Mutational analysis of a minibinder against a Por secretion system protein

The target was a Por secretion system C-terminal sorting domain-containing protein from Epilithonimonas.

Target sequence: MVTLAADNSGKNGILIYKDNENFIVKSENNLDEVSVYDTVGRLIYISKNAKKEVLINKNNLPEGMYIIKAISRNTTITKKVLK

Starting binder sequence: SSKAADQIAYFRVAINEMEADGVDPKKIKKIKNKFEALRKKNGLDKPIPKKELKEFYKELEKILGGRYKKYAFFFDYFLQND

The two are predicted to dock like this:
Amino acid sequence: MVTLAADNSGKNGILIYKDNENFIVKSENNLDEVSVYDTVGRLIYISKNAKKEVLINKNNLPEGMYIIKAISRNTTITKKVLK
Amino acid sequence: SSKAADQIAYFRVAINEMEADGVDPKKIKKIKNKFEALRKKNGLDKPIPKKELKEFYKELEKILGGRYKKYAFFFDYFLQND
């Protein structure tokens, strides 16, 4: 099951969405950074492993809003995602 | 979450990034004070209007110089999605 919000555009080859288990970030190019923040601005996850796909298990995260930042090449996008 | 709450959350992320990057604490405090003044002016539970957000971004550039661009992506959501 995939829930896609209107702001999940895939802009510049970066796609941010979720399924039942994970927040998901996919990119045509290596992801230099993927970060997840809660509503108080606290960094709760970061990956710098230069992969084209990052899965962030959300099962133990509280219900609420999260902000995902993804960086690939010279492109940075952010997206609001609800758990 | 409301549009006002979203603005606050994105602002808090930007502040966290500035702190992590070692931005001068006096500059961060100035930025925080300016954002809070905009919230108080518009009502704490109401979103800051797009025009005033644009003015705030100009203030960020004045305070941070070229470094403001790293943090501007956290605010672009509210300027482009109107």

All structures and binding effects described here were predicted by computation, and none was measured.

Variant 1 changed binder serine 1 to tryptophan, tyrosine 10 to asparagine and arginine 12 to histidine. Ser1 grazed target Met65 and Lys80. In helix 1, Tyr10 rested on target Ile67 and hydrogen-bonded to the Lys80 backbone, while Arg12 lay against target Val40 and bonded to the Thr39 backbone. Carrying these mutations, the binder was predicted to be greatly impaired relative to the starting design, which remained the parent. No reliable pose emerged. Loss of the ring covering Ile67 was one plausible cause.

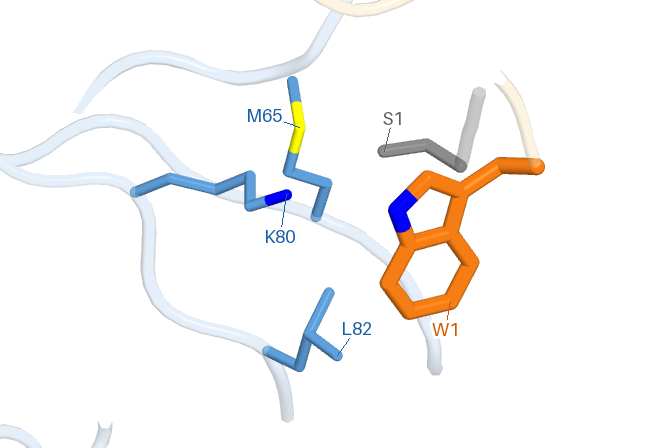
Serine 1 to tryptophan, overlaid on the parent's pose near target Met65, Lys80 and Leu82, with the old side chain gray, the new one orange and target residues blue. Dashes in these pictures mark polar contacts in a single prediction; the text follows the consensus of the predictions, so the two can differ.

Variant 2 changed arginine 12 to alanine, valine 13 to serine and asparagine 16 to glutamine. These helix 1 residues met target Thr39 and Val40, Tyr37, and Gly41, respectively. The variant was predicted to lose much of its affinity and was discarded. It could not be placed with confidence, perhaps because the smaller side chains at 12 and 13 offered too little nonpolar surface to target Val40 and Tyr37.

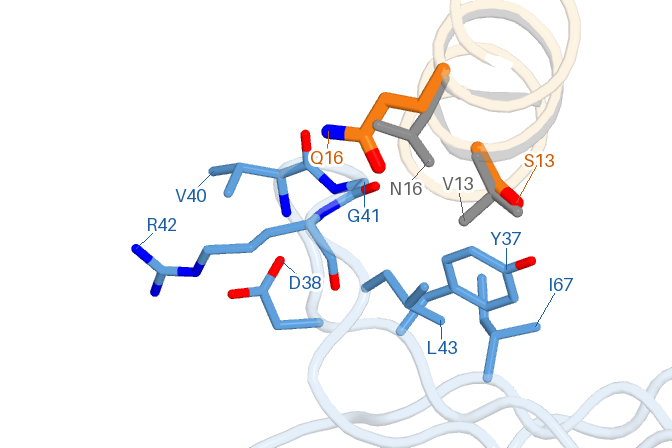
Asparagine 16 to glutamine and valine 13 to serine, overlaid on the parent's pose near target Tyr37, Val40 and Gly41.

Variant 3 changed tyrosine 10 to phenylalanine and glutamine 80 to glutamate. Tyr10 contacted target Ile67 and the Lys80 backbone, whereas binder Gln80, in helix 4, had no steady partner. Predicted binding improved, and this variant became the parent. Phe10 gave up the hydrogen bond but lay against target Ile67 and Lys80, Glu80 formed a salt bridge with target Lys11, and binder Phe73 gained a backbone hydrogen bond to target Thr78. Either the new charge pair or the more hydrophobic ring could have been responsible.

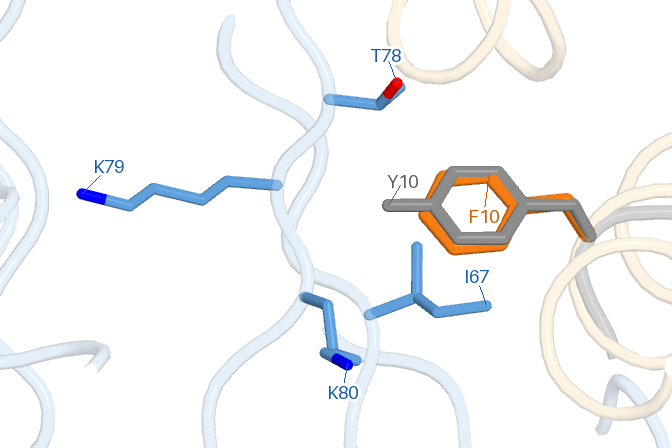
Tyrosine 10 to phenylalanine beside target Ile67, Thr78 and Lys80.

Variant 4 changed alanine 5 to glutamate, valine 13 to isoleucine, leucine 44 to asparagine and glutamate 80 to glutamine. Ala5 and Leu44 had no steady target contact, Val13 sat on target Tyr37, and Glu80 paired with target Lys11. The combination was strongly unfavorable for predicted binding and was dropped. The model found no dependable complex. Crowding at position 13 and loss of the charge at 80 were both possible explanations.

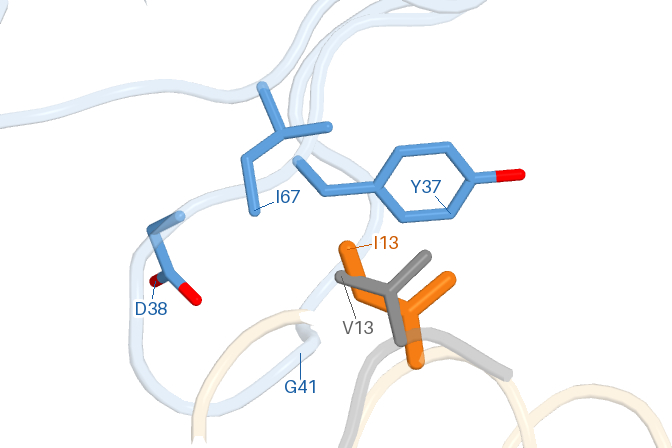
Valine 13 to isoleucine beside target Tyr37, Gly41 and Ile67.

Variant 5 changed lysine 30 to glutamate, phenylalanine 73 to methionine and phenylalanine 78 to valine. Only Phe73, in helix 4, engaged the target, touching Thr76 and making the backbone hydrogen bond to Thr78. In comparison to the parent, this binder showed a large gain in predicted affinity and replaced it. Met73 lay across both threonines, while Glu30 and Val78 made no steady contact. Binder Ser1 gained a hydrogen bond to target Lys80, Val13 reached target Gly41 and Tyr77 settled onto target Thr78, although Phe74 left target Lys69. Flexible methionine may have let helix 4 fit the strand better, but the other mutations could have contributed indirectly.

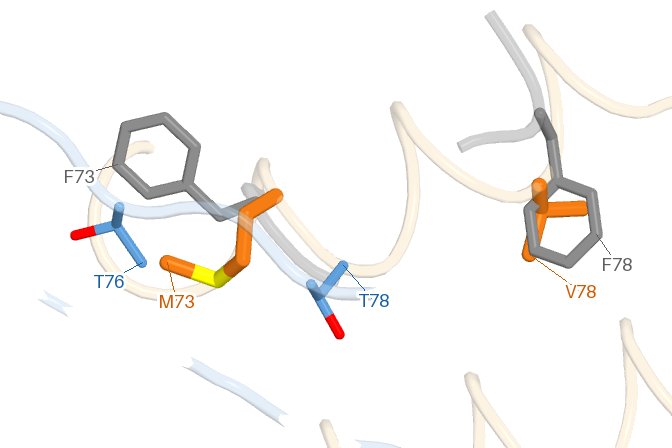
Phenylalanine 73 to methionine and phenylalanine 78 to valine, with target Thr76 and Thr78.

Variant 6 changed aspartate 6 to glutamate, aspartate 45 to glycine, leucine 60 to isoleucine and aspartate 82 to glutamine. Asp6, in helix 1, lay against target Lys80 and formed a salt bridge with it, and the others lacked steady contacts. The mutations stabilized the modelled complex and were carried forward in the new parent. Glu6 kept the salt bridge, the other new residues stayed off the target, and binder Ser1 lost its hydrogen bond. These contacts did not explain the gain, though glutamate generally suits a helix better than aspartate.

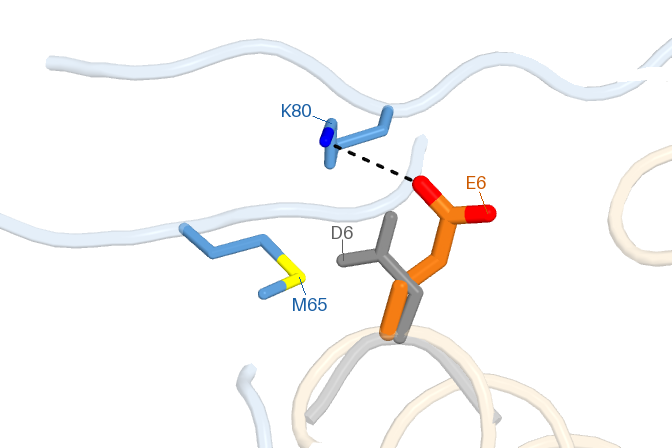
Aspartate 6 to glutamate beside target Met65 and Lys80.

Variant 7 changed alanine 5 to tyrosine and glutamate 17 to proline. Ala5 brushed target Met65. Glu17 lay against target Tyr37, hydrogen-bonded to it and formed a salt bridge with target Lys69. With these mutations, the binder was severely impaired in predicted binding and was not retained. Tyr5 gained a hydrogen bond to target Thr39 and contact with Met65, but Pro17 held nothing steadily and binder Phe10 lost contact with target Thr78. Proline probably outweighed any benefit of Tyr5, since it removed the carboxylate and tends to distort helices.

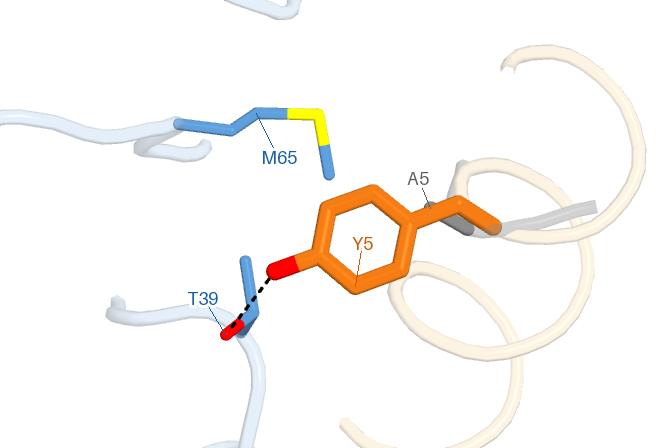
Alanine 5 to tyrosine beside target Thr39 and Met65.

Variant 8 changed glutamate 6 to aspartate, phenylalanine 10 to isoleucine and glutamate 80 to glutamine. Glu6 paired with target Lys80, Phe10 covered target Ile67, Thr78 and Lys80, and Glu80 by now only skimmed target Lys11. The variant was expected to lose affinity sharply, so the parent stood. No trustworthy pose was obtained. Because Asp6 had served in earlier parents, a likelier cause was that branched Ile10 could not replace a broad, flat ring.

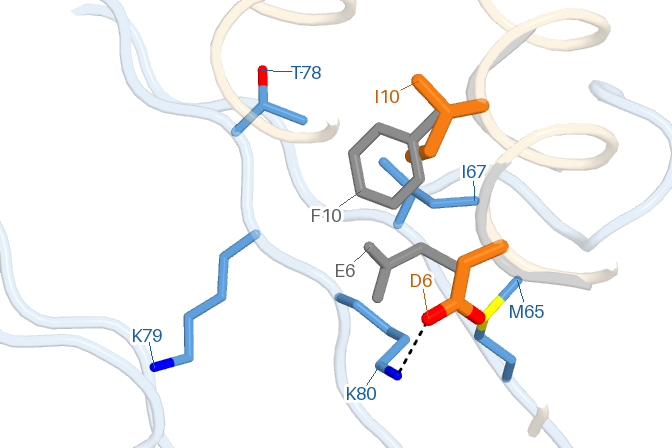
Phenylalanine 10 to isoleucine and glutamate 6 to aspartate near target Ile67, Thr78 and Lys80.

Variant 9 changed alanine 9 to leucine, arginine 12 to lysine, glutamate 17 to phenylalanine and glutamate 80 to glutamine. On the target, Ala9 met Thr39, Arg12 met Val40, Glu17 held Tyr37 and Lys69, and Glu80 grazed Lys11. Predicted binding suffered heavily, and the variant was set aside. Its placement was uncertain. Phe17 could not supply the polar bonds of glutamate, and Leu9 may have been too large for its site.

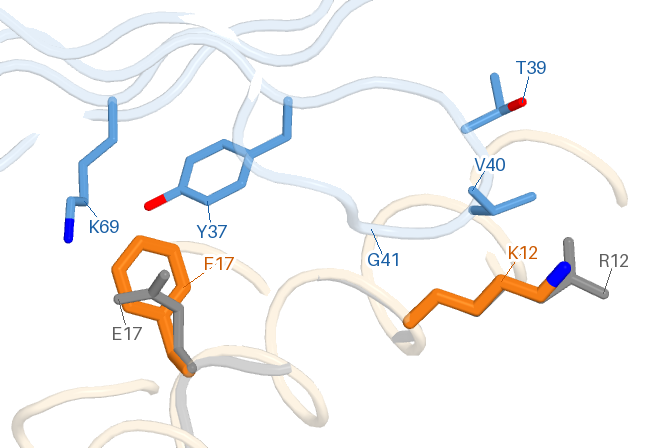
Glutamate 17 to phenylalanine and arginine 12 to lysine, overlaid on the parent's pose near target Tyr37, Val40 and Lys69.

Variant 10 changed glutamate 6 to tyrosine, phenylalanine 74 to methionine and glutamate 80 to leucine. The glutamates faced target Lys80 and Lys11, respectively, and Phe74 rested on target Thr78. This set was highly unfavorable for computed binding and was not kept. No pose was reliable enough to separate the effect of removing acids near target lysines from that of losing the ring at 74.

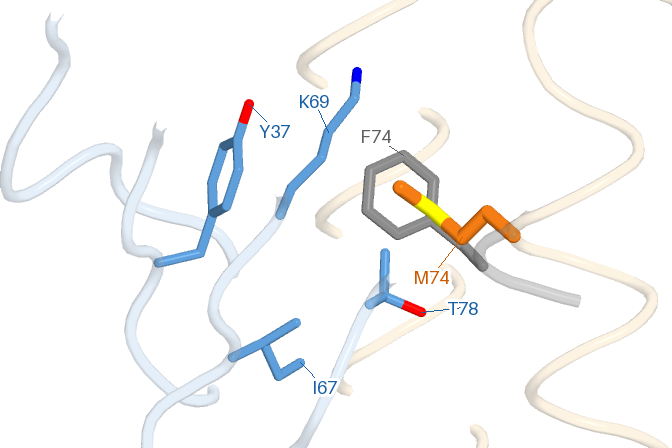
Phenylalanine 74 to methionine beside target Ile67, Lys69 and Thr78.

Variant 11 changed alanine 5 to glutamate, valine 13 to isoleucine and methionine 73 to phenylalanine. Ala5 lightly touched target Met65, Val13 fitted against target Tyr37 and Gly41, and Met73 spanned target Thr76 and Thr78. Compared with the parent, the binder showed a large loss of predicted affinity and was discarded. It had no well-defined pose. Glu5 and Ile13 had also appeared together in variant 4, suggesting that at least one was poorly tolerated.

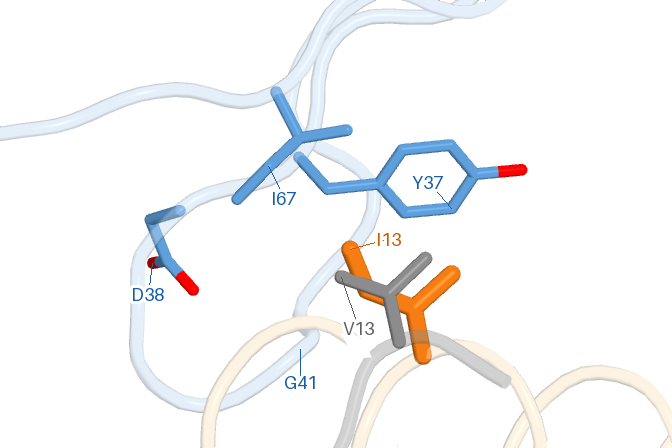
Valine 13 to isoleucine near target Tyr37, Asp38 and Gly41.

Variant 12 changed arginine 12 to tyrosine and glutamate 80 to glutamine. Arg12 lay along target Val40, and Glu80 was marginally in contact with target Lys11. The pair greatly destabilized the modelled complex and was dropped. Tyr12 only skimmed target Val40 and Gly41, and Gln80 had no steady partner. A rigid ring may have followed this target loop less well than the flexible arginine.

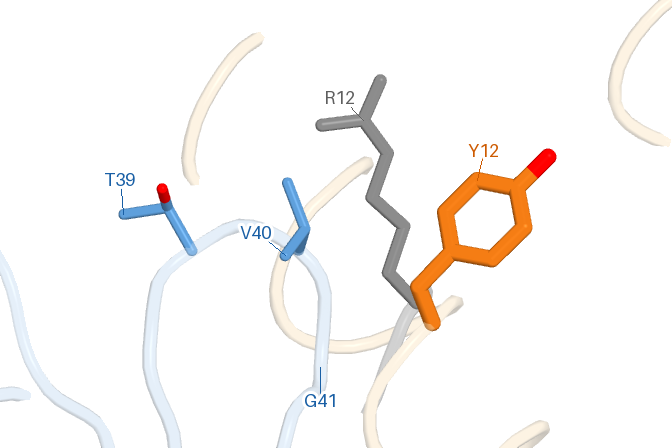
Arginine 12 to tyrosine beside target Thr39, Val40 and Gly41.

Variant 13 changed phenylalanine 10 to aspartate, valine 13 to leucine, glutamate 17 to methionine and glutamate 80 to arginine. On the target, Phe10 covered Ile67, Thr78 and Lys80, Val13 met Tyr37 and Gly41, Glu17 held Tyr37 and Lys69, and Glu80 brushed Lys11. Carrying these mutations, the binder was predicted to be badly impaired, and the parent was kept. No credible complex was found. A charge facing target Ile67, loss of the pairing with Lys69 and a positive residue near Lys11 could each have contributed.

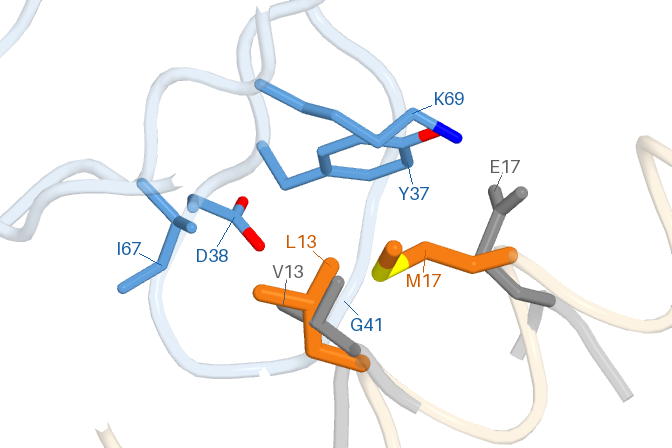
Valine 13 to leucine and glutamate 17 to methionine near target Tyr37, Gly41 and Lys69.

Variant 14 changed glutamate 6 to leucine, phenylalanine 10 to tyrosine and arginine 12 to asparagine. Glu6 paired with target Lys80, Phe10 lay over target Ile67, Thr78 and Lys80, and Arg12 touched target Val40. The variant was predicted to keep roughly the affinity of the parent and did not replace it. Leu6 lay against target Lys80. Tyr10 stayed on Ile67 and Thr78 and hydrogen-bonded to Thr78 and the Lys80 backbone, while Asn12 touched Val40 and bonded to the Thr39 backbone. Binder Met73 reached target Lys69, but both it and Phe74 left Thr78. The new interactions may have offset the lost salt bridge and packing.

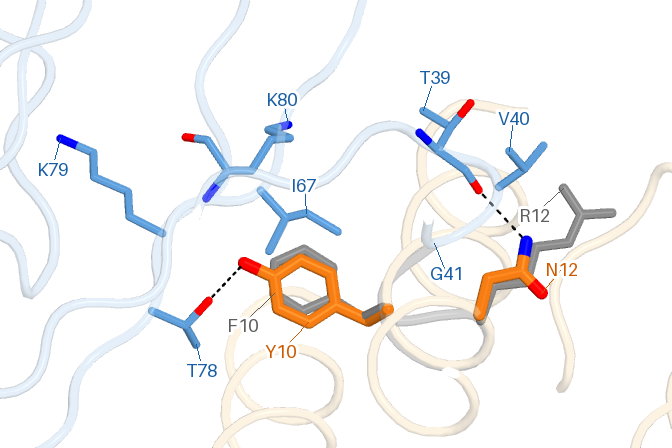
Phenylalanine 10 to tyrosine and arginine 12 to asparagine near target Thr39, Val40, Ile67, Thr78 and Lys80.

Variant 15 changed glutamate 6 to leucine, phenylalanine 10 to tryptophan, asparagine 16 to tyrosine and glutamate 80 to proline. Glu6 paired with target Lys80, Phe10 covered the patch around target Ile67, Asn16 touched target Gly41 and hydrogen-bonded to its backbone, and Glu80 grazed target Lys11. Modelled binding suffered greatly, and the variant was not pursued. Its pose was unresolved. Since Leu6 had been accommodated in variant 14, the bulk of Trp10 or Tyr16, or proline in helix 4, was more suspect.

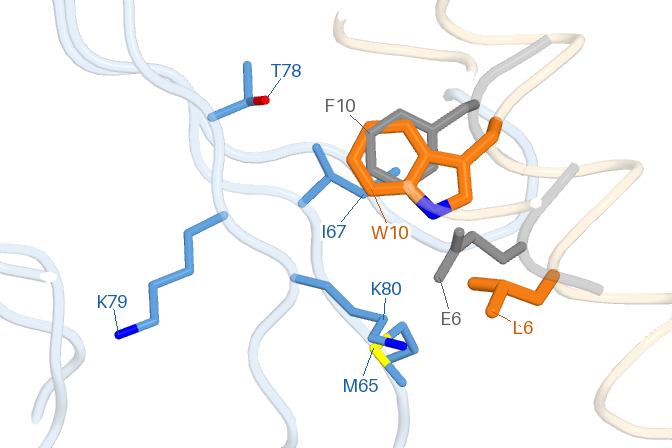
Phenylalanine 10 to tryptophan and glutamate 6 to leucine near target Met65, Ile67 and Lys80.

Variant 16 changed methionine 73 to phenylalanine and glutamate 80 to glutamine. Met73 contacted target Thr76 and Thr78, and Glu80 lightly touched target Lys11. These reversions were unfavorable for predicted binding and were not kept. Phe73 touched only Thr76, and Gln80 had no steady contact, consistent with a preference for methionine across the threonines. The loss was milder than in variant 12, which shared Gln80, implying that Tyr12 had added to the damage there.

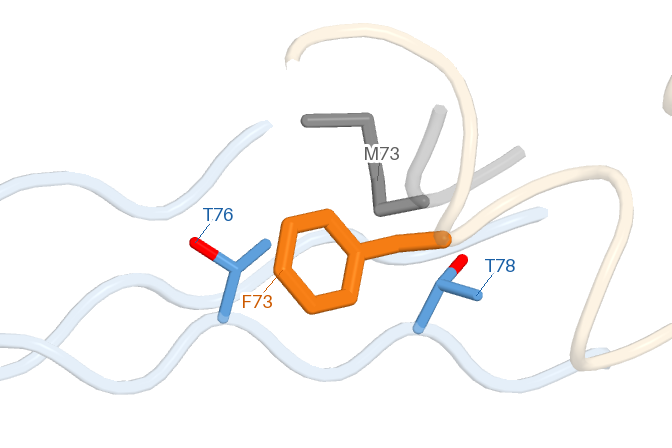
Methionine 73 to phenylalanine beside target Thr76 and Thr78.

Variant 17 changed alanine 5 to lysine, glutamate 6 to glutamine and tyrosine 77 to phenylalanine. Ala5 grazed target Met65, and Glu6 paired with target Lys80. Tyr77 lay along target Thr78, Lys79 and Lys80 and hydrogen-bonded to the Lys80 backbone. Relative to the parent, the binder showed a steep loss of predicted affinity and was discarded. It could not be positioned reliably. Removal of the Tyr77 hydroxyl probably cost the hydrogen bond, and the more positive charge near target Lys80 may have compounded this.

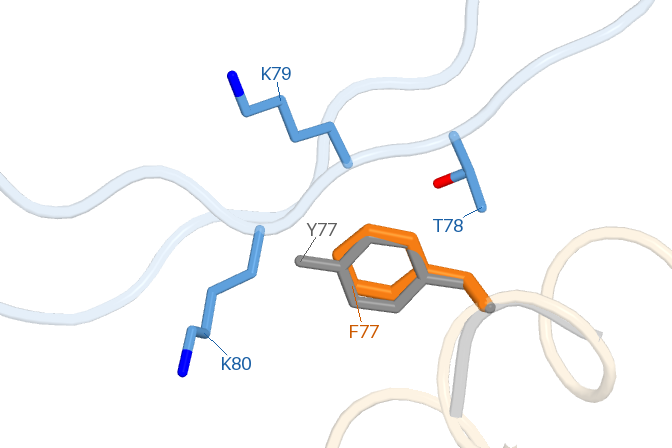
Tyrosine 77 to phenylalanine, overlaid on the parent's pose near target Thr78, Lys79 and Lys80.

The best design was variant 6, which combined the mutations of variants 3, 5 and 6. It had a confidently modelled interface and far better predicted binding than the starting design.

Final binder sequence: SSKAAEQIAFFRVAINEMEADGVDPKKIKEIKNKFEALRKKNGLGKPIPKKELKEFYKEIEKILGGRYKKYAMFFDYVLENQ

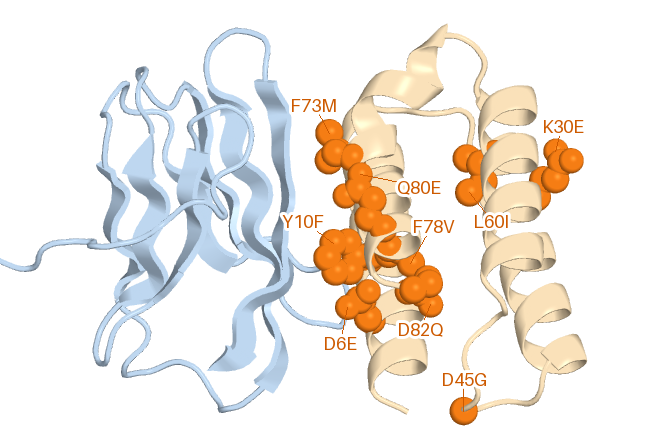
The final complex, with the target pale blue, the binder pale orange and side chains that differ from the start as orange spheres.

Overall, the predictions favored a binder that laid helices 1 and 4 across the target's strands and the loop from Thr39 to Gly41, although no mutation was tested alone. In helix 1, they favored phenylalanine or tyrosine at 10 over target Ile67, compact Ala9 and Val13 against target Thr39 and Tyr37, Asn16 at the target Gly41 backbone, and Glu17 linking target Tyr37 and Lys69. Position 6 suited an acid facing target Lys80, and position 12 an arginine along target Val40, though leucine and asparagine, respectively, were accommodated alongside Tyr10. In helix 4, the preferred residues were flexible Met73 across target Thr76 and Thr78, aromatic Phe74 on Thr78, Tyr77 bonded to the Lys80 backbone, and Glu80 near target Lys11. The predictions disfavored variants with nonaromatic or oversized residues at 10, rings at 12, replacements of Val13, helical prolines, or loss of Glu17, Glu80 or the Tyr77 hydroxyl.